The target is a DUF3343 domain-containing protein from Oscillospiraceae, and the binder is a nanobody, numbered sequentially along the chain shown.

Target sequence: MNTTAVSMPSVTLAIKAKRMFNEQGFTCTVKRAANVSENGCTHMIVVNGAPEIVIAFLDKYNIAYGKLLGGAMPQ
Starting binder sequence: EVQLVESGGGLVQPGGSLRLSCVGSGRSLSTYTLGWYRQAPGQEPEFLARILLDGDAIYADSVKGRFTISRDLAKSTVYLQMDYLKPEDTAVYYCNAFNARLGVDAWGQGTQVTVSS

The two are predicted to dock like this:
């Protein structure tokens, strides 16, 4: 299962990312980040896709993000 | 279920170009995002490019400006145009059809590309 978690600077950006990923056939969930304090990120997205795909998507659509929290593991 | 078959691989000299094709059968390709990956011996698979449901494309930084993904839905085919090829591009190239909402993650069997003088 390929899933990727990325921290998000705001809930607004996380929701925007979720909408755009879902429109393109990915699954994307917004979650509150329990212990993320870097860059002030309080939310994250979890996307069904490999990390490079997820980051390329965010970059393509100019959606600001914090950092990659965990990569997908093929299984 | 969609089945994918890649073709167009081969031996090419550095600086050359090659166009890969991936033909789908079973279902219309318009319902999937369509991607290209490669894997060299002893290395992890590498994402290259993906066409999204709306036809827009995303690329890995390593191939931007050299590779172009495209599709022809009438021919049920996705393409990867590879220009300015380097020895480092030598790998088996795979196409992928993906839609998590439909539960589809289909792969072809791969086509070998070898860039060597």
């Amino acid at each position: 299962m390929n899933t990727t978690a990325v921290s998000m600077p705001s809930v607004t950006l996380a929701i925007k990312a979720k909408r755009m990923f879902n429109e393109q056939g990915f699954t994307c969930t917004v979650k509150r980040a329990a212990n993320v304090s870097e860059n002030g990120c309080t939310h994250m997205i979890v996307v069904n896709g490999a990390p490079e795909i997820v980051i390329a998507f965010l970059d393509k659509y100019n959606i600001a993000y914090g950092k990659l929290l965990g990569g997908a593991m093929p299984q | 279920e969609v089945q994918l078959v890649e073709s167009g691989g081969g031996l090419v000299q550095p600086g050359g170009s090659l166009r890969l094709s991936c033909v789908g059968s079973g279902r219309s390709l318009s319902t999937y995002t369509l991607g290209w990956y490669r894997q060299a011996p002893g290395q992890e698979p590498e994402f290259l490019a993906r066409i999204l449901l709306d036809g827009d494309a995303i690329y890995a930084d390593s191939v931007k400006g050299r590779f172009t993904i495209s599709r022809d839905l009438a021919k049920s085919t996705v393409y990867l145009q590879m220009d300015y090829l380097k020895p480092e591009d030598t790998a088996v190239y795979y196409c992928n059809a993906f839609n998590a909402r439909l539960g589809v993650d289909a792969w072809g069997q791969g086509t070998q590309v070898t860039v060597s003088s």

Every structure and every outcome described here was computed by a model; nothing has been tested at the bench.

The first variant was I58->D, compared with the starting design, which served as the first running best. I58 sits in CDR2, and its greasy side chain lay against the target's A56, F57 and K60, on a helix. With I58->D, the binder was predicted to rank far below the running best, so I58 stayed. The model gave no reliable placement for D58, so its contacts can't be read. The likely reason is that a charged carboxylate is a poor replacement for a nonpolar side chain resting on A56 and F57, even with the positive K60 nearby.

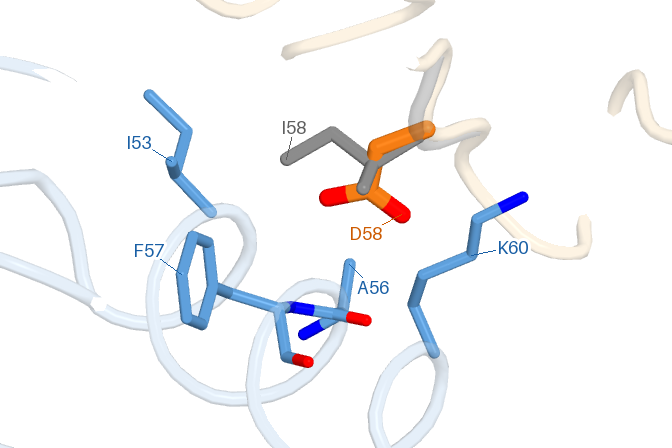
I58->D modelled onto the earlier design's pose, with the old side chain in gray, the new one in orange and the target's I53, A56, F57 and K60 in blue. In every panel, a dashed line is a polar contact in that particular model; the text counts only contacts that most of the models share.

The second variant was L53->S, also in CDR2. L53 did two jobs: its backbone hydrogen-bonded to the target's Q24, and its side chain packed against that same residue. Once the L53->S variant was adopted, the binder was predicted to bind the target much more loosely, and L53 was kept. No trustworthy pose came with the result. Serine is smaller and more polar, so it probably gave up much of the packing against Q24.

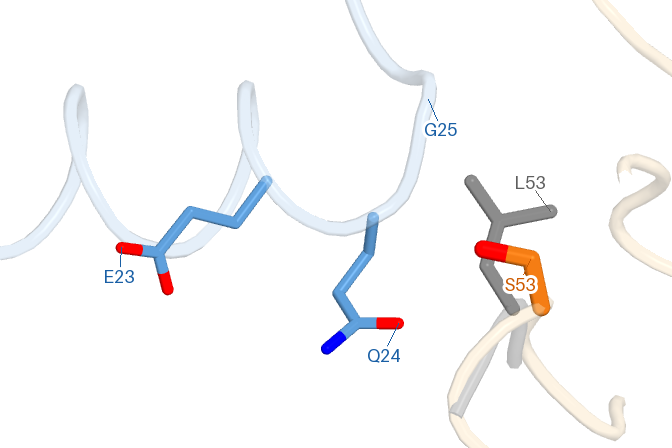
L53->S modelled onto the earlier design's pose, near the target's E23, Q24 and G25.

L53->K put a long, positively charged side chain at the same position, in place of the leucine that packed on the target's Q24 and hydrogen-bonded to it through its backbone. Here's my read on L53->K: probably a loss in affinity against the running best, by a plain margin. The swap was dropped. The new contacts couldn't be resolved with any confidence. The target's E23 is close by and might have been expected to attract a lysine, but any such attraction apparently didn't make up for the lost leucine.

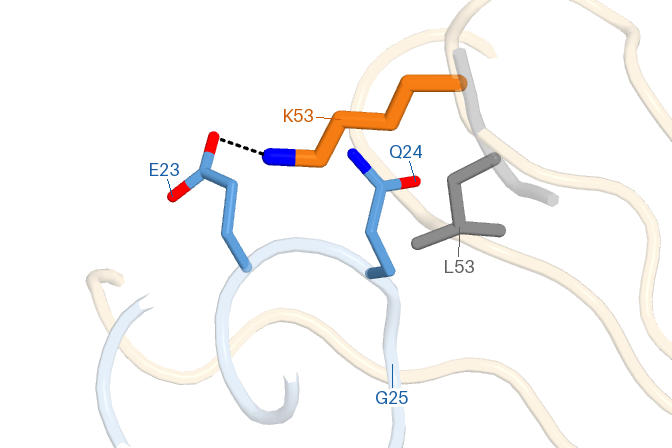
L53->K beside the target's E23, Q24 and G25.

I58->F returned to the CDR2 residue that packed on the target's A56, F57 and K60. This swap kept the position nonpolar but made it larger and aromatic. Our calculations indicated that I58->F strongly disfavored complex formation with the target relative to the running best, which kept its isoleucine. Where F58 would settle remained unclear. Since the greasy character was preserved, size or shape is the likelier problem: the space that held isoleucine may not hold a flat ring.

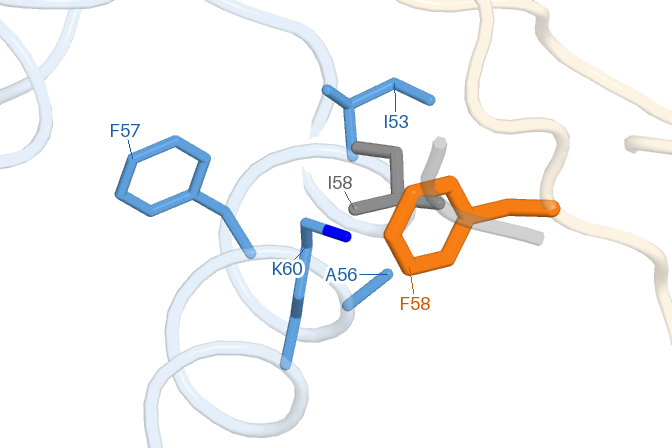
I58->F near the target's I53, A56, F57 and K60.

D56->E was a conservative swap, adding length while keeping the negative charge. D56, in CDR2, packed against the target's K60, a sensible pairing of opposite charges. With D56->E made, binding of this binder to the target would probably be compromised, a plain step down from the running best, and D56 stayed. The model didn't commit to a position for E56. Charge alone, it seems, wasn't enough; the shorter acid probably fit this spot better.

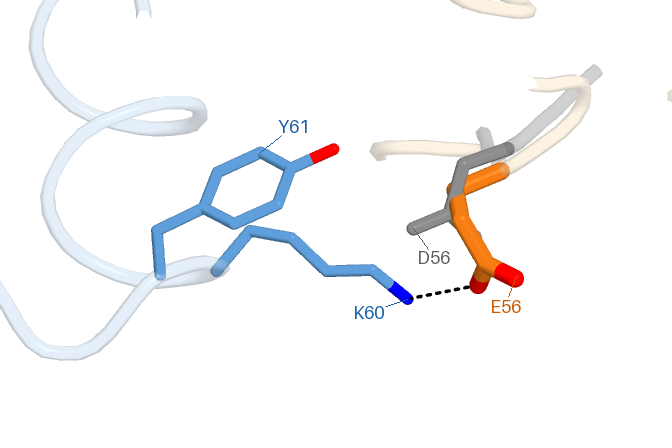
D56->E beside the target's K60 and Y61.

The next variant joined three swaps, L53->F + Y59->K + N99->V. L53 packed on the target's Q24 and hydrogen-bonded to it by its backbone. Y59, in CDR2, only grazed the target's A56, and N99, in CDR3, only grazed its G25. Probably, L53->F + Y59->K + N99->V left the binder binding the target far less tightly than the running best, so none of the three was carried forward. No dependable contacts were available for the new residues. L53 had the most to lose, and a bulky phenylalanine may have fit poorly there, but with three changes made together the blame can't be assigned.

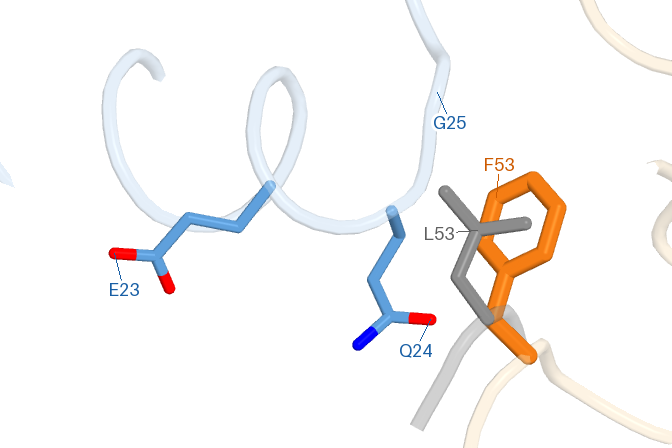
The L53->F part of the triple variant, near the target's E23, Q24 and G25.

A100->L moved to CDR3. A100 was joined to the target's G25 by a hydrogen bond between the two backbones, a contact that doesn't directly involve the side chain. With A100->L, the binder was predicted to rank far below the running best, and the alanine was retained. The pose was too uncertain to show what became of that hydrogen bond. A plausible reason is bulk: leucine is much larger than alanine, and the close backbone pairing may have left it little room.

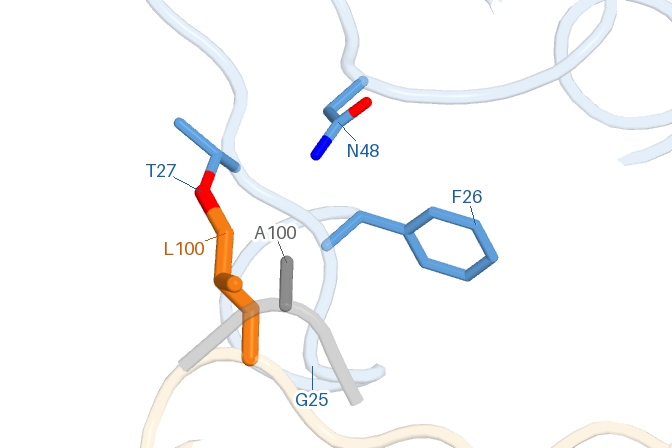
A100->L near the target's G25, F26, T27 and N48.

L53->R tried the other long, positively charged side chain in place of the leucine that packed on, and hydrogen-bonded through its backbone to, the target's Q24. Once the L53->R variant was adopted, the binder was predicted to bind the target more loosely than the running best, a plain loss, and the swap was discarded. Here too, the model offered no firm contacts. As with lysine, the nearby negative charge of E23 didn't rescue the variant, which suggests that this position gains more from leucine's nonpolar packing than from a positive charge.

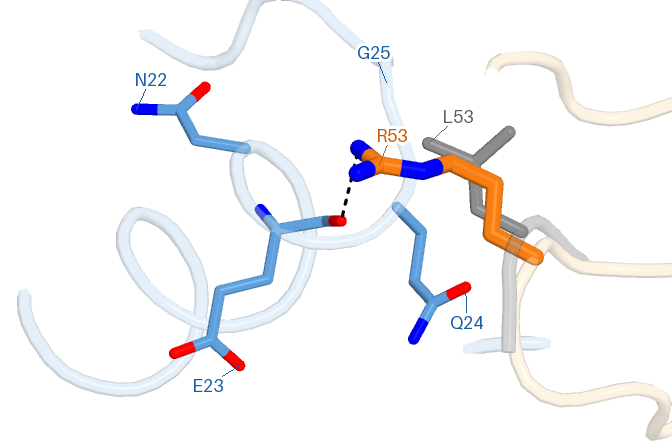
L53->R beside the target's N22, E23, Q24 and G25.

L52->I exchanged one nonpolar side chain for another of the same size but different branching. L52, in CDR2, packed on three target residues: Q24, F57 and Y61. Here's my read on L52->I: probably a large loss in affinity compared with the running best, which kept L52. The contacts of I52 couldn't be pinned down. Because size and greasiness barely changed, shape is the natural suspect: isoleucine branches closer to the backbone and may not fill the same space between those side chains.

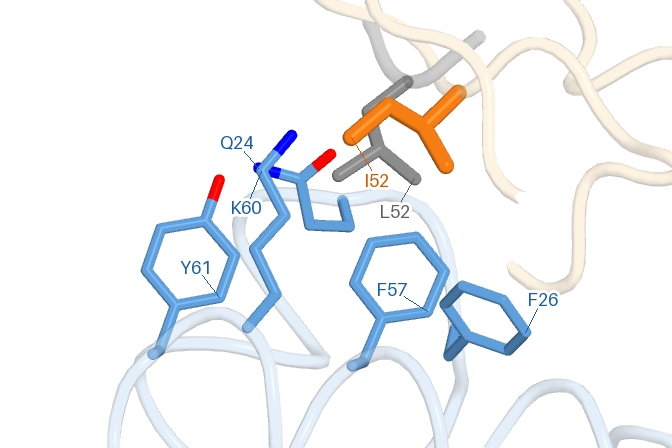
L52->I near the target's Q24, F26, F57, K60 and Y61.

L53->V kept the position nonpolar but shortened it. The leucine it replaced packed on the target's Q24, with its backbone hydrogen-bonded to the same residue. Our calculations indicated that L53->V strongly disfavored complex formation with the target relative to the running best, so L53 remained. V53 had no reliably modelled contacts. Valine is smaller, so it probably reached Q24 less well; being nonpolar was evidently not sufficient here.

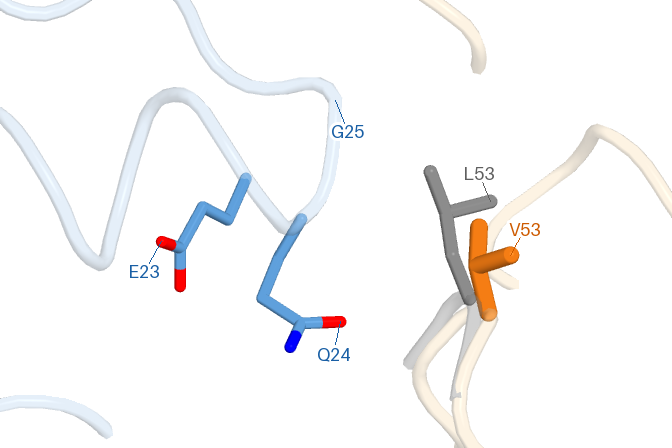
L53->V modelled onto the earlier design's pose, near the target's E23, Q24 and G25.

N99->D replaced a neutral CDR3 side chain with a negatively charged one of nearly the same size. N99 made only slight contact with the target's G25. With N99->D made, binding of this binder to the target would probably be compromised, plainly though not drastically, and the running best was unchanged. No confident view of D99 emerged. N99's light contact doesn't explain the loss; the added charge is the obvious difference, but how it did harm is unclear.

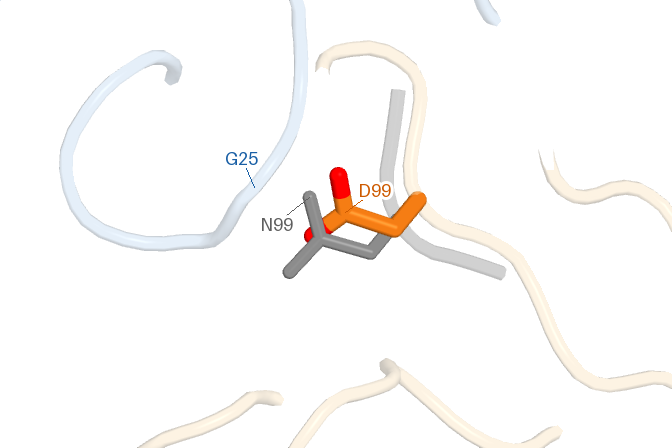
N99->D beside the target's G25.

T33->A trimmed a CDR1 side chain and removed its hydroxyl. T33 lightly touched the target's Q24 and F26. Probably, T33->A left the binder binding the target more tightly than the running best, a plain improvement, so A33 was carried forward. A33 itself kept only a light touch on Q24. The gains appeared elsewhere: the backbone of D54 now hydrogen-bonded to Q24, and R101 packed on G25. The smaller residue may have let the loops settle closer, though its own contacts don't show why.

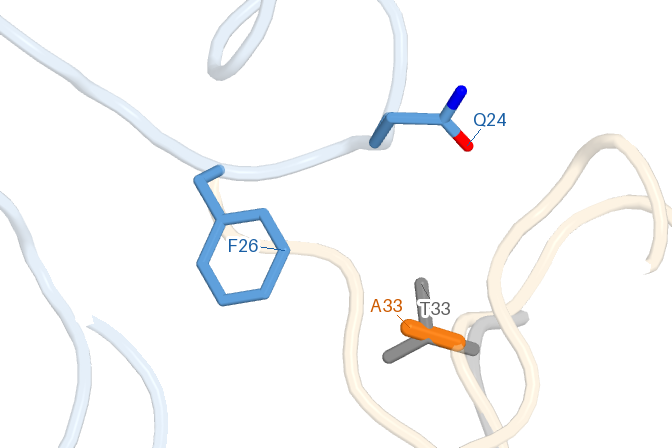
T33->A near the target's Q24 and F26.

R50->L + A100->S + V104->I was built on the A33 design. R50, in CDR2, packed on the target's I53. A100 kept its backbone pairing with G25 and also packed on F26. V104, in CDR3, had no steady contact with the target. With R50->L + A100->S + V104->I, the binder was predicted to rank far above the running best, and all three swaps were carried forward.

L50 still packed on I53, now as one nonpolar side chain against another. S100 kept the backbone pairing with G25, added a backbone hydrogen bond to T27, packed on M1 and N48, and used its side chain to hydrogen-bond to the backbones of T27 and N48. I104 still lacked a steady contact. Elsewhere, A33 now packed on F26, L53 on G25 and F98 on G49. Serine's small, polar side chain looks well suited to the exposed backbone there, but the three swaps weren't separated, so their shares are unknown.

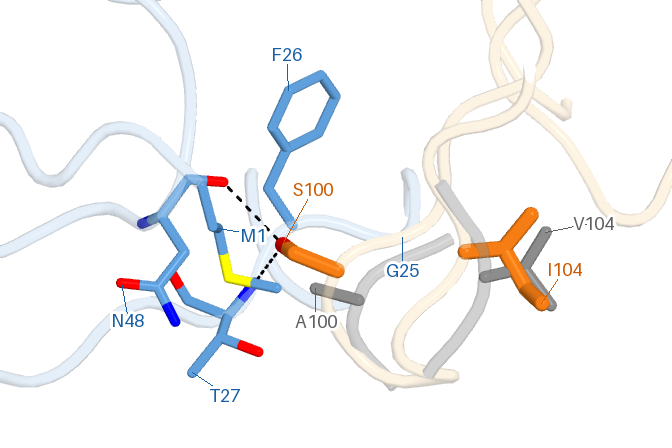
A100->S and V104->I, two of the three swaps, near the target's M1, G25, F26, T27 and N48.

I58->Y was tried on this updated design, where I58 still packed on the target's A56, F57 and K60. Once the I58->Y variant was adopted, the binder was predicted to bind the target much more loosely, and I58 stayed. Y58 couldn't be placed with confidence. Like phenylalanine, tyrosine is larger and flatter than isoleucine, so poor fit is again the likely reason.

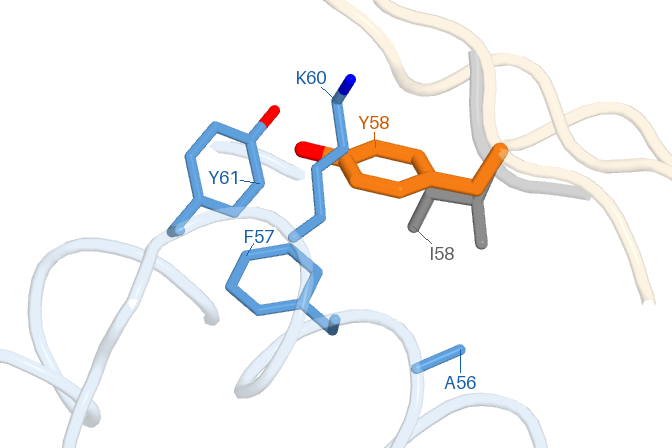
I58->Y modelled onto the earlier design's pose, near the target's A56, F57, K60 and Y61.

L53->H replaced the leucine that now packed on both Q24 and G25 of the target, with its backbone hydrogen bond to Q24 in place. Here's my read on L53->H: probably a large loss in affinity against the running best, so the leucine was kept. This time the contacts were visible. H53 retained the backbone hydrogen bond and the packing on Q24, and its side chain hydrogen-bonded to the backbones of E23 and Q24. S100 also gained hydrogen bonds, to T27 and the backbone of G25. Against that, the packing of L53 on G25, F98 on G49 and S100 on M1 disappeared, as did D54's backbone hydrogen bond to Q24. The added polar contacts probably didn't repay the lost packing.

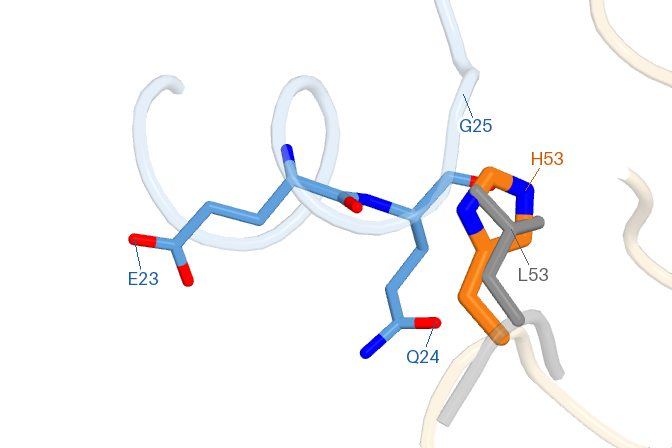
L53->H beside the target's E23, Q24 and G25.

D56->R reversed the charge at a residue that packed on the target's K60 and, in the running best, also hydrogen-bonded to Y61. Our calculations indicated that D56->R strongly disfavored complex formation with the target, and D56 was retained. R56 had no well-defined contacts. The simplest explanation is repulsion, since the swap set a positive side chain near the positive K60.

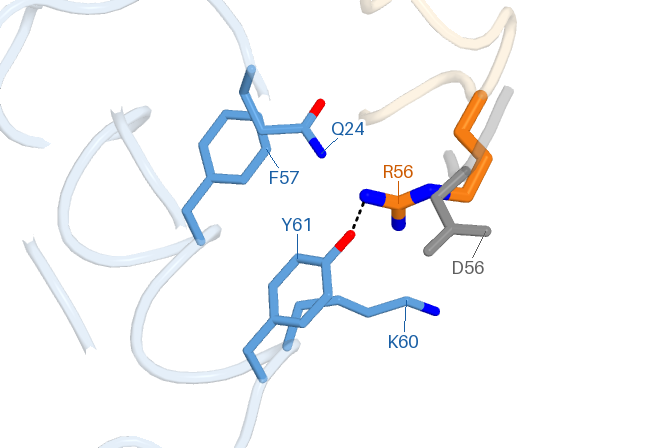
D56->R near the target's Q24, F57, K60 and Y61.

S100->N substituted a larger polar side chain for the serine that packed on the target's M1 and N48, paired with G25 and T27 through its backbone, and reached the backbones of T27 and N48 with its side chain. With S100->N made, binding of this binder to the target would probably be compromised, a plain loss, and S100 stayed. N100 kept the G25 pairing, the packing on N48 and the side-chain hydrogen bond to N48's backbone, and it packed on F26. It lost M1 and both hydrogen bonds to T27, while A33's packing on F26, I58's on K60 and F98's on G49 also vanished. Asparagine's extra size probably disturbed a close fit.

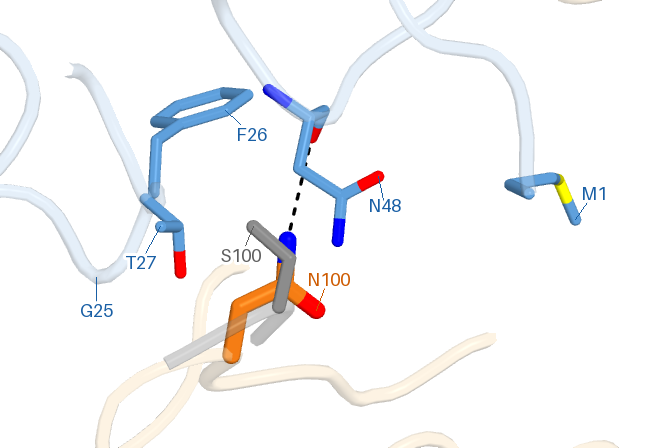
S100->N near the target's M1, G25, F26, T27 and N48.

The overall best was therefore the design carrying T33->A, R50->L, A100->S and V104->I. It was predicted to rank far above the starting design, with moderate confidence in its modelled interface.

Final binder sequence: EVQLVESGGGLVQPGGSLRLSCVGSGRSLSTYALGWYRQAPGQEPEFLALILLDGDAIYADSVKGRFTISRDLAKSTVYLQMDYLKPEDTAVYYCNAFNSRLGIDAWGQGTQVTVSS

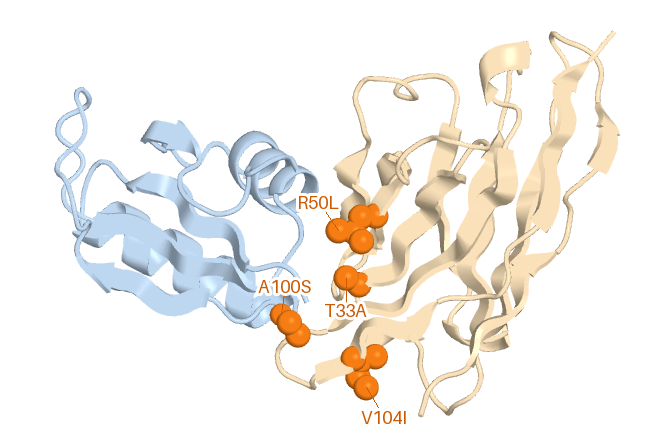
The whole final complex, with the target in pale blue, the binder in pale orange and the side chains that differ from the start as orange spheres.

What this target wants, as far as the predictions go, is a closely fitted nonpolar patch flanked by a few well-placed polar groups. In CDR2, they favor leucine at 52, against Q24, F57 and Y61, and isoleucine at 58, against A56, F57 and K60. Position 58 tolerated neither an acid nor an aromatic ring. Position 53 favors leucine over every replacement tried: small, charged, aromatic or polar, though phenylalanine was tested only alongside other swaps. Position 56 favors aspartate near K60; avoid a positive charge, and don't assume that glutamate is equivalent.

In CDR3, position 100 favors something small. Serine fits the backbone-rich stretch from G25 to T27 and N48, while leucine and asparagine both fared worse; serine's own benefit over alanine was never isolated. At 99, avoid a negative charge. At 33, small alanine is favored over threonine. Leucine at 50 matches I53, but its value is known only as part of a group, as is that of isoleucine at 104. F47, D54, F98 and R101 also contact the target in the final model, but they were never varied, so their importance remains an inference from contacts alone.